YedF is a bacterial sulfurtransferase-like protein associated with selenium metabolism. The binder considered here is a nanobody of 122 residues.

Target sequence: MNPTKDNKKAVVLVFKGKGMGITNAQELKEKLANTFLTLLSGSNTLPKAICFYTDGVHLICQGSPILDILKDLEEKGVTLIACKTCLDYFNILDKVEVGIVGGMPDIISALWQADLVIEV

Starting nanobody: EVQVVESGGGLVQPGGSLRLSCAASGFTSSFSDYRIGWYRQAPGNQHERVAIIFRDGVARYPDSVKGRFTISRDNAKNTGYLQMNSLKSEDTAVYYCATFSIYGSDPKREYWGQGTQVTVSS

The predicted pose of the binder on its target:
């Protein structure tokens, strides 16, 4: 252990859907995602990264209800990584507004460097 | 080869205005695939971002310049702009334009200009 090193946990969040949780209530998923991320943004402890794949990639694209809070988090140093394969599959690569378009190796790297991974 | 060149700096009195330009060339993809930021650095300080504009035209500013600075972009001309009004002596710095690719696979991803000096002094 390095005693002079920052004791922050490297927390990585994963979004696989268009919001928080598993439900047909899409509006609820969006509301909870916005509340969750807004409260995290107001804390002194931020995730190191947020990964988006499968349906989660929609969250970083035009029309997403959480774009403003995601931009806020990125400004505070949170790395946002969206899966290129998923963006291509949905034909929304040209709609990306926040974060970076990464490959699976970038997502693997973020997950393997994490102290804690939370699937939202 | 991608190049980013700033212009429009100079000496101005307090309360004055300047408009900085950021001309970009050599992109192999659309300029709209890049976010544009303006940064400044005074001697002995770290870079401070003073504006960023996203693909959809949404701009963000720190409190220190909010209401006085306006970032804009003209994607057809591959050019970004920073309108600086009500300038104060504390705005004296070298101002840098930076472009950031949305693609993690872009080997450089970030392209920075050489900077343009802005001096606010009576």
């Amino acid at each position: 252990m390095n005693p002079t090193k920052d004791n922050k946990k490297a927390v990585v969040l994963v979004f696989k859907g268009k919001g928080m949780g598993i439900t047909n209530a899409q509006e609820l998923k969006e509301k909870l995602a916005n509340t969750f991320l807004t409260l995290l943004s107001g804390s002194n402890t931020l995730p190191k990264a947020i990964c988006f794949y499968t349906d989660g990639v929609h969250l970083i694209c035009q029309g997403s209800p959480i774009l403003d809070i995601l931009k806020d988090l990125e400004e505070k140093g949170v790395t946002l990584i969206a899966c290129k394969t998923c963006l291509d599959y949905f034909n929304i690569l040209d709609k990306v507004e926040v974060g970076i378009v990464g490959g699976m190796p970038d997502i693997i790297s973020a997950l393997w460097q994490a102290d804690l991974v939370i699937e939202v | 080869e991608v190049q980013v060149v700033e212009s429009g700096g100079g000496l101005v009195q307090p309360g004055g205005s300047l408009r900085l330009s950021c001309a970009a060339s050599g992109f192999t993809s659309s300029f709209s695939d890049y976010r544009i930021g303006w940064y400044r650095q005074a001697p002995g300080n770290q870079h401070e971002r003073v504006a960023i504009i996203f693909r959809d035209g949404v701009a963000r500013y720190p409190d220190s310049v909010k209401g006085r600075f306006t970032i804009s972009r003209d994607n057809a001309k591959n050019t970004g702009y920073l309108q600086m009004n009500s300038l104060k002596s504390e705005d004296t710095a070298v101002y840098y334009c930076a472009t950031f690719s949305i693609y993690g696979s872009d080997p450089k991803r970030e392209y920075w200009g050489q900077g343009t000096q802005v001096t606010v002094s009576s």

The site on YedF includes a helical face where K71 sits among acidic D68, D72, E74 and E75. Beside it, the stretch from L93 to G102 runs from a helix through a loop into a strand. Numbering is sequential along each chain, with no antibody scheme, and replacements are always in the nanobody. All structures and outcomes are computed, and none is confirmed by experiment.

## Variant 1: I52A

I52, in CDR2, only grazes the target's E75. Once I52A is introduced, the predicted interaction weakens. The variant has no reliable pose, and so faint a contact hardly explains the loss, though isoleucine may help support the loop. The starting design remains the template, the best design so far, on which each variant is built.

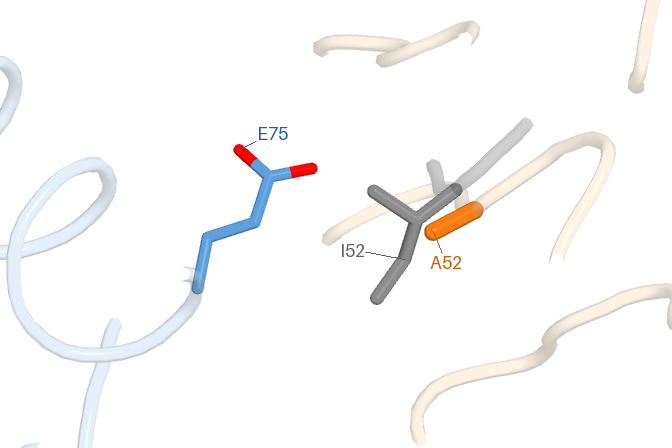
I52A beside target E75, with the old side chain gray, the new one orange and target residues blue. Only one of the repeated predictions is pictured each time, with dashes for its possible hydrogen bonds; the description keeps to bonds found in a majority of the models.

## Variant 2: F54Y+G104A

F54 in CDR2 rests against target K71, while G104 in CDR3 hydrogen-bonds, backbone to backbone, with target V101. Taken together, the replacements appear to favor predicted binding strongly, and this variant becomes the template. Both contacts persist, so they do not explain the gain. Tyrosine's hydroxyl may suit the polar surroundings, or alanine may stiffen CDR3, but neither effect is isolated.

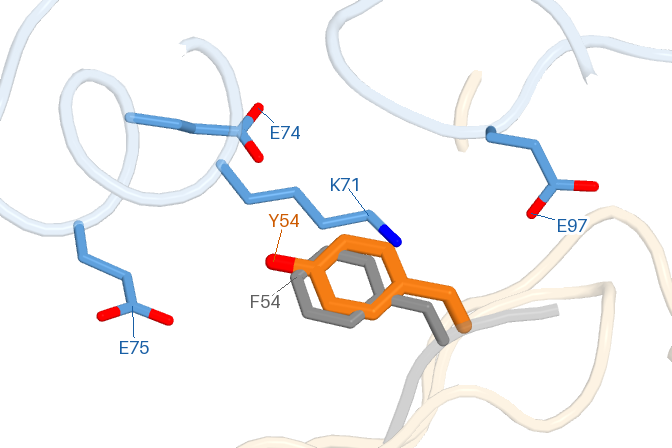
F54Y with target K71, E74, E75 and E97.

## Variant 3: R55Y+V58Y

In CDR2, R55 lies against target D94 and hydrogen-bonds to the backbone of L93, D94 and V96; the nanobody's V58 just brushes target K71. The model says this pair greatly weakens the interface. No dependable pose emerges. Tyrosine probably cannot reproduce arginine's spread of hydrogen bonds, although extra bulk at position 58 may also matter.

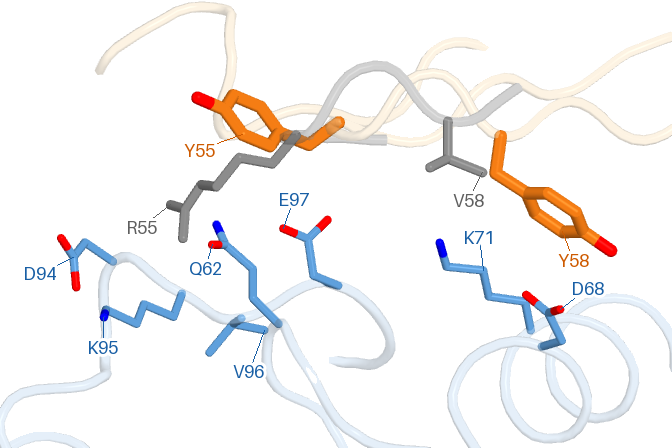
R55Y+V58Y with target residues including K71, D94, V96 and E97.

## Variant 4: Y34L+R60E

Y34 in CDR1 makes no lasting contact, whereas R60 in CDR2 leans on target K71 and forms salt bridges with D72 and E75. Once both replacements are introduced, the predicted interaction weakens sharply.

L34 also stays out of steady contact. E60 pairs with target K71 but sits near negatively charged D68. The nanobody's Y54 gains contact with target E97, while D56 loses its hold there and R55 loses its bond to target D94. Charge repulsion is a plausible cause, though this pair cannot exclude a cost from Y34L.

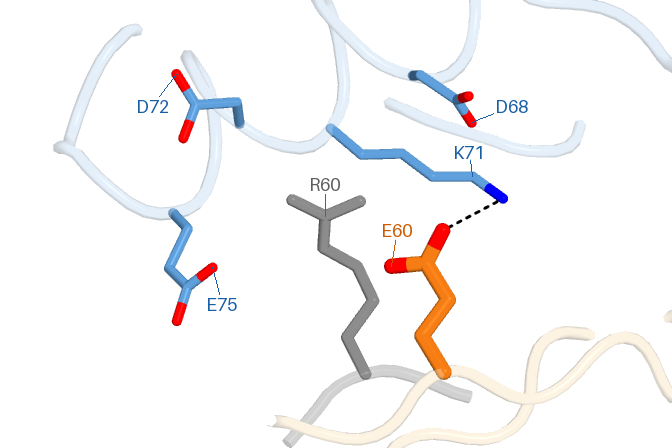
R60E with target D68, K71, D72 and E75.

## Variant 5: Y54S+Y103M

Y54 lies against target K71, and Y103 in CDR3 against target L93 and V101. Taken as a pair, the replacements appear to disfavor modelled binding heavily. The nanobody cannot be placed with confidence. Losing a broad aromatic surface could loosen packing at either position.

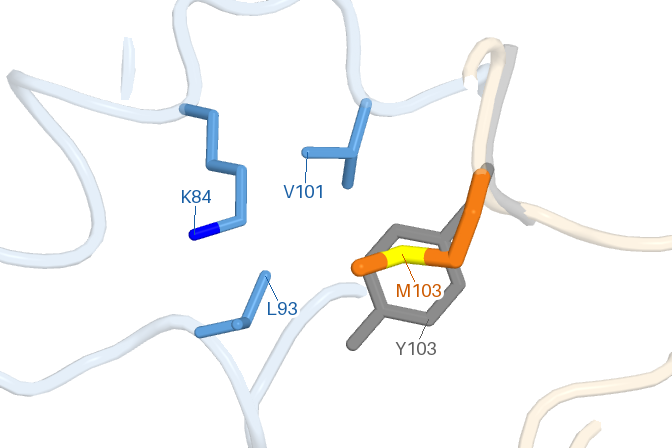
Y103M with target K84, L93 and V101.

## Variant 6: Y54E

Here only Y54, the ring against target K71, changes. The model says Y54E greatly weakens the interface, and the pose is uncertain. Glutamate could in principle pair with lysine, but it removes the ring and brings negative charge near target E74, E75 and E97, both likely costs.

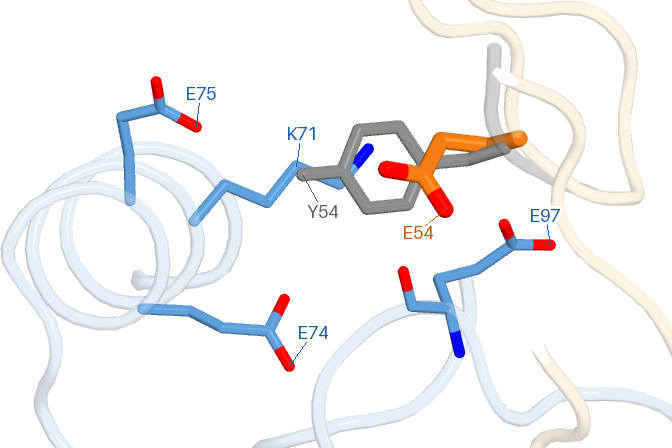
Y54E among target K71, E74, E75 and E97.

## Variant 7: R55H

R55 reaches the target backbone at L93, D94 and V96. Once R55H is introduced, the predicted interaction weakens. H55 keeps only the bond to V96. The nanobody also loses D56's backbone bond to target E97 and I102's packing against target V101. Histidine seems too short, with too few donors, to span the carbonyls that arginine reaches.

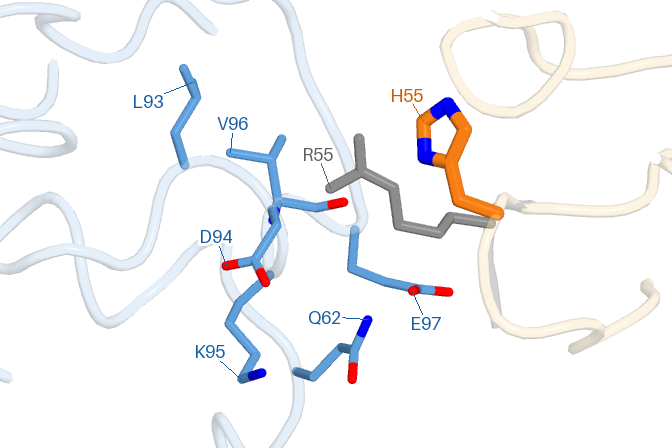
R55H with target residues including L93, D94 and V96.

## Variant 8: R60T+I102L

R60 contacts target K71, D72 and E75, while I102 in CDR3 meets target V101 through packing and a backbone hydrogen bond. Taken together, the replacements appear to disfavor predicted binding strongly.

T60 offers just a hydrogen bond to E75. L102 keeps the backbone bond and now rests on target V96. The nanobody's I52 and Y54 gain contacts with E75, and D56 loses its bond to target E97. The missing salt bridges may outweigh these gains, but the leucine could share responsibility.

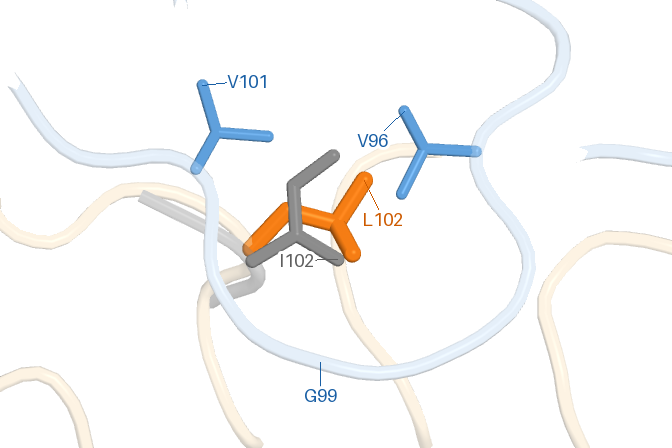
I102L with target V96, G99 and V101.

## Variant 9: R60E

R60, the partner of target D72 and E75, is now replaced with the nanobody's Y34 left intact. The model says R60E greatly weakens the interface. No trustworthy pose results, but the comparison shows that this charge reversal is costly without Y34L. The acidic helix probably repels glutamate where it attracts arginine.

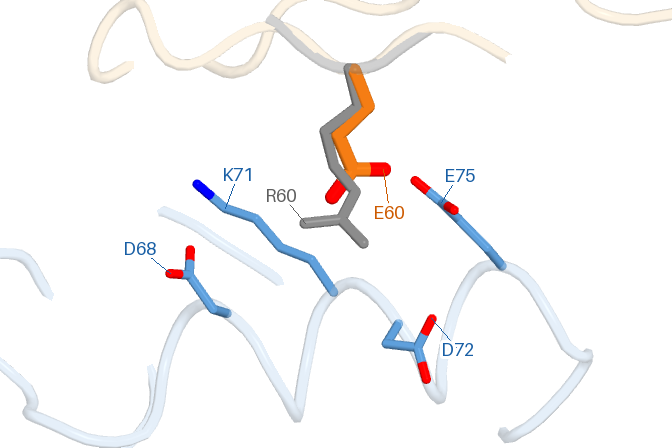
R60E laid onto the template's pose, with target D68, K71, D72 and E75.

## Variant 10: R35K

R35 in CDR1 forms a salt bridge with target E74, lies against V98 and hydrogen-bonds to the G99 backbone. Once R35K is introduced, the computed interaction weakens. K35 retains only the salt bridge, and the nanobody's R55 loses its bond to target D94. Charge alone thus seems insufficient: arginine's flat guanidinium group can engage helix and loop together.

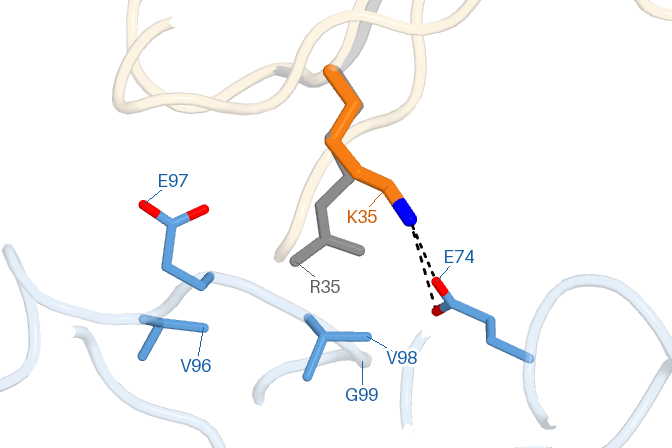
R35K with target E74 and V96 through G99.

## Variant 11: D56Y

D56 in CDR2 touches target E97 and bonds to it through its own backbone, which puts like charges close together. Taken on its own, D56Y appears to favor predicted binding, and it joins the template.

Y56 rests against target Q62 and hydrogen-bonds to the D94 backbone. The nanobody's Y54 gains packing with E97, while R55 gives up its bond to D94 and R60 its salt bridge to target E75. Relief of repulsion and the new contacts probably outweigh these losses.

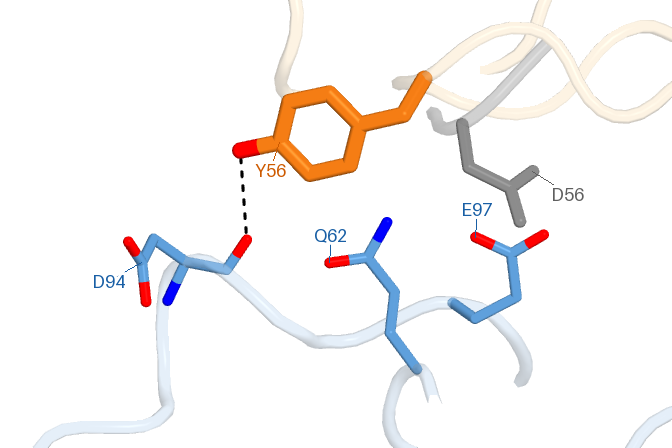
D56Y with target Q62, D94 and E97.

## Variant 12: R35F+Y54L

In this template, R35 engages target E74, V98 and the backbone of E97 and G99, while Y54 lies against target K71 and E97. The model says the pair severely weakens the interface, leaving the pose unresolved. Phenylalanine cannot supply arginine's polar bonds, and leucine lacks a flat ring, so either could be responsible.

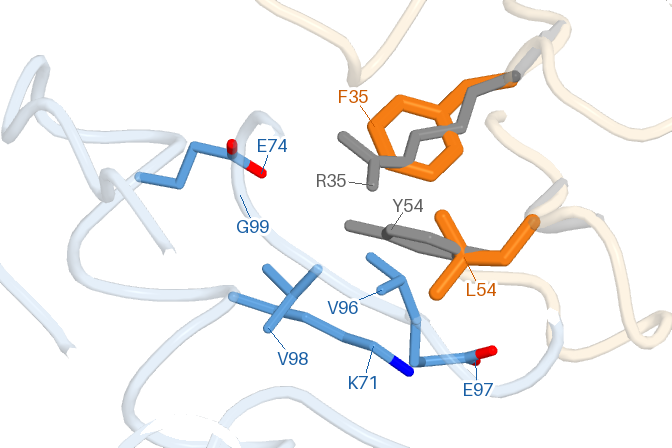
R35F+Y54L laid onto the template's pose, with target K71, E74 and V96 through G99.

## Variant 13: Y54Q+R60N

Y54 and R60 both touch target K71; the former also meets E97, and the latter now bridges to D68 and D72. Once both amides are introduced, the predicted interaction weakens greatly. There is no reliable geometry to inspect, but neutral polar groups may be poor substitutes for the ring, the charge or both.

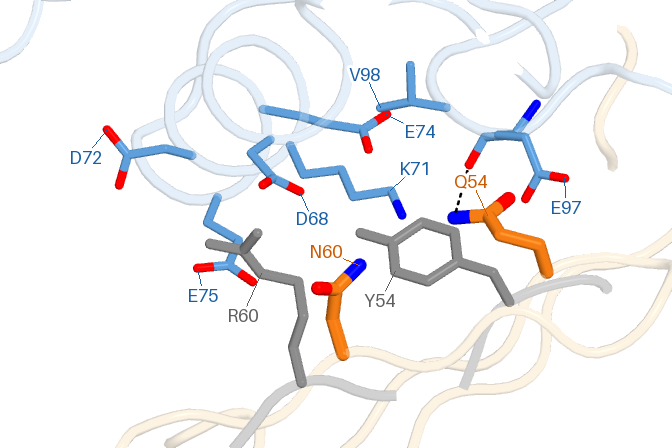
Y54Q+R60N with target residues including D68, K71, D72 and E97.

## Variant 14: R35V+R55Y

R35 links target E74 to the loop, and R55 touches target D94 while bonding to the L93 and V96 backbone. Taken jointly, the replacements appear to disfavor computed binding heavily. The nanobody's placement is uncertain. The loss plausibly reflects the arginines' missing hydrogen bonds, though their shares cannot be separated.

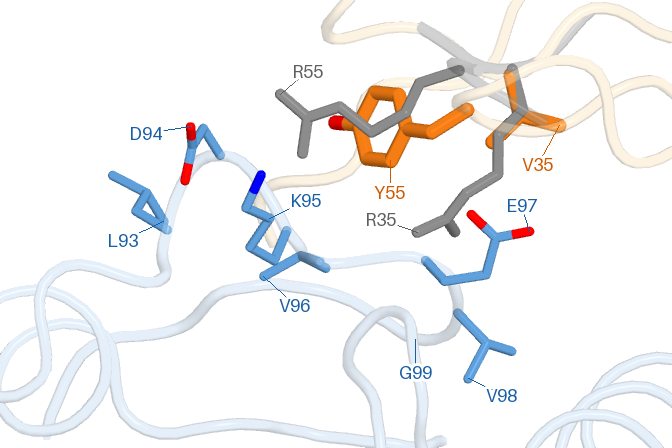
R35V+R55Y laid onto the template's pose, with target L93 through G99.

## Variant 15: Y56H+V58S

Y56 contacts target Q62 and D94, while V58 only skims target K71 and E97. The model says this pair strengthens the interface, and both replacements enter the template.

H56 keeps tyrosine's contacts, adds packing against target K95 and hydrogen-bonds to E97. S58 hydrogen-bonds to K71, and the nanobody's R60 regains its salt bridge with target E75. Compact polar side chains seem to fit this charged surface, although neither can be credited alone.

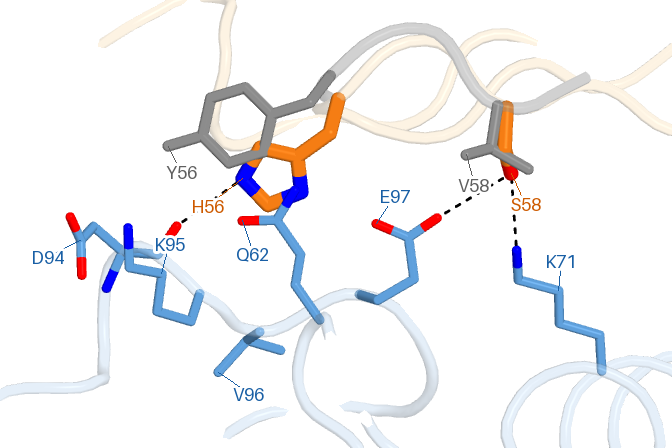
Y56H+V58S with target Q62, K71 and D94 through E97.

## Variant 16: R35L+S58Y

R35 holds target E74 and the loop from E97 to G99, and S58 bonds to target K71. Once R35L+S58Y is introduced, the predicted interaction weakens sharply.

L35 makes no stable contact, and Y58 trades the hydrogen bond for packing against K71. The nanobody's framework R49 loses packing with target E75, as does R55 with target D94. Removing R35 is a likely cost, given R35K, but the tyrosine may contribute.

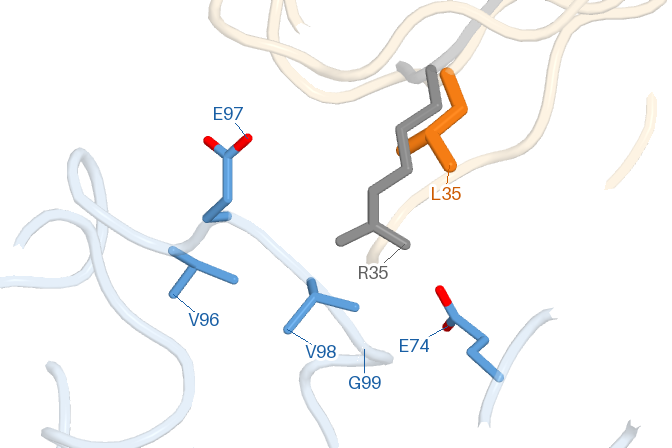
R35L with target E74 and V96 through G99.

## What the target asks of a binder

The best design is variant 15, carrying F54Y+D56H+V58S+G104A relative to the start. It ranks far above the starting nanobody, and its interface is predicted with confidence.

Final nanobody: EVQVVESGGGLVQPGGSLRLSCAASGFTSSFSDYRIGWYRQAPGNQHERVAIIYRHGSARYPDSVKGRFTISRDNAKNTGYLQMNSLKSEDTAVYYCATFSIYASDPKREYWGQGTQVTVSS

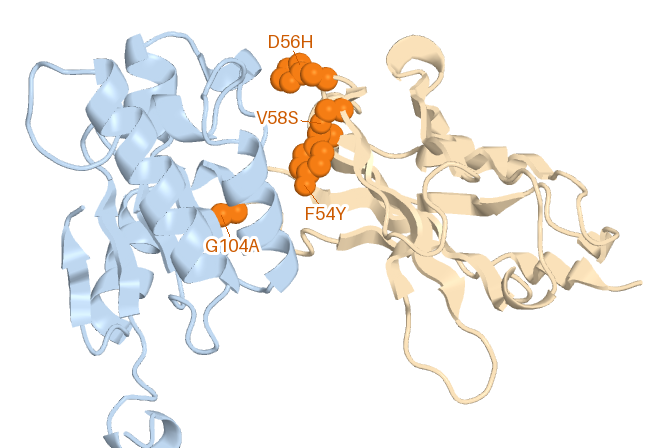
The whole final complex, with the target pale blue, the binder pale orange and side chains that differ from the start as orange spheres.

The predictions favor arginine at nanobody positions 35, 55 and 60. R60 complements the acidic helix, R55 reaches target backbone carbonyls, and R35 does both jobs. They also favor an aromatic ring at 54 against target K71, an uncharged hydrogen-bonding ring at 56 and, alongside H56, a small polar residue at 58.

In CDR3, positions 102 and 104 pair with the backbone of target V101, with Y103 packed beside them. The nanobody's R49 and R109 meet target E75 and I100 respectively, but their importance is untested.

The predictions argue against acidic side chains at 54, 56 or 60, against trimming I52 to alanine, and against exchanging the key arginines, even for lysine at 35 or histidine at 55.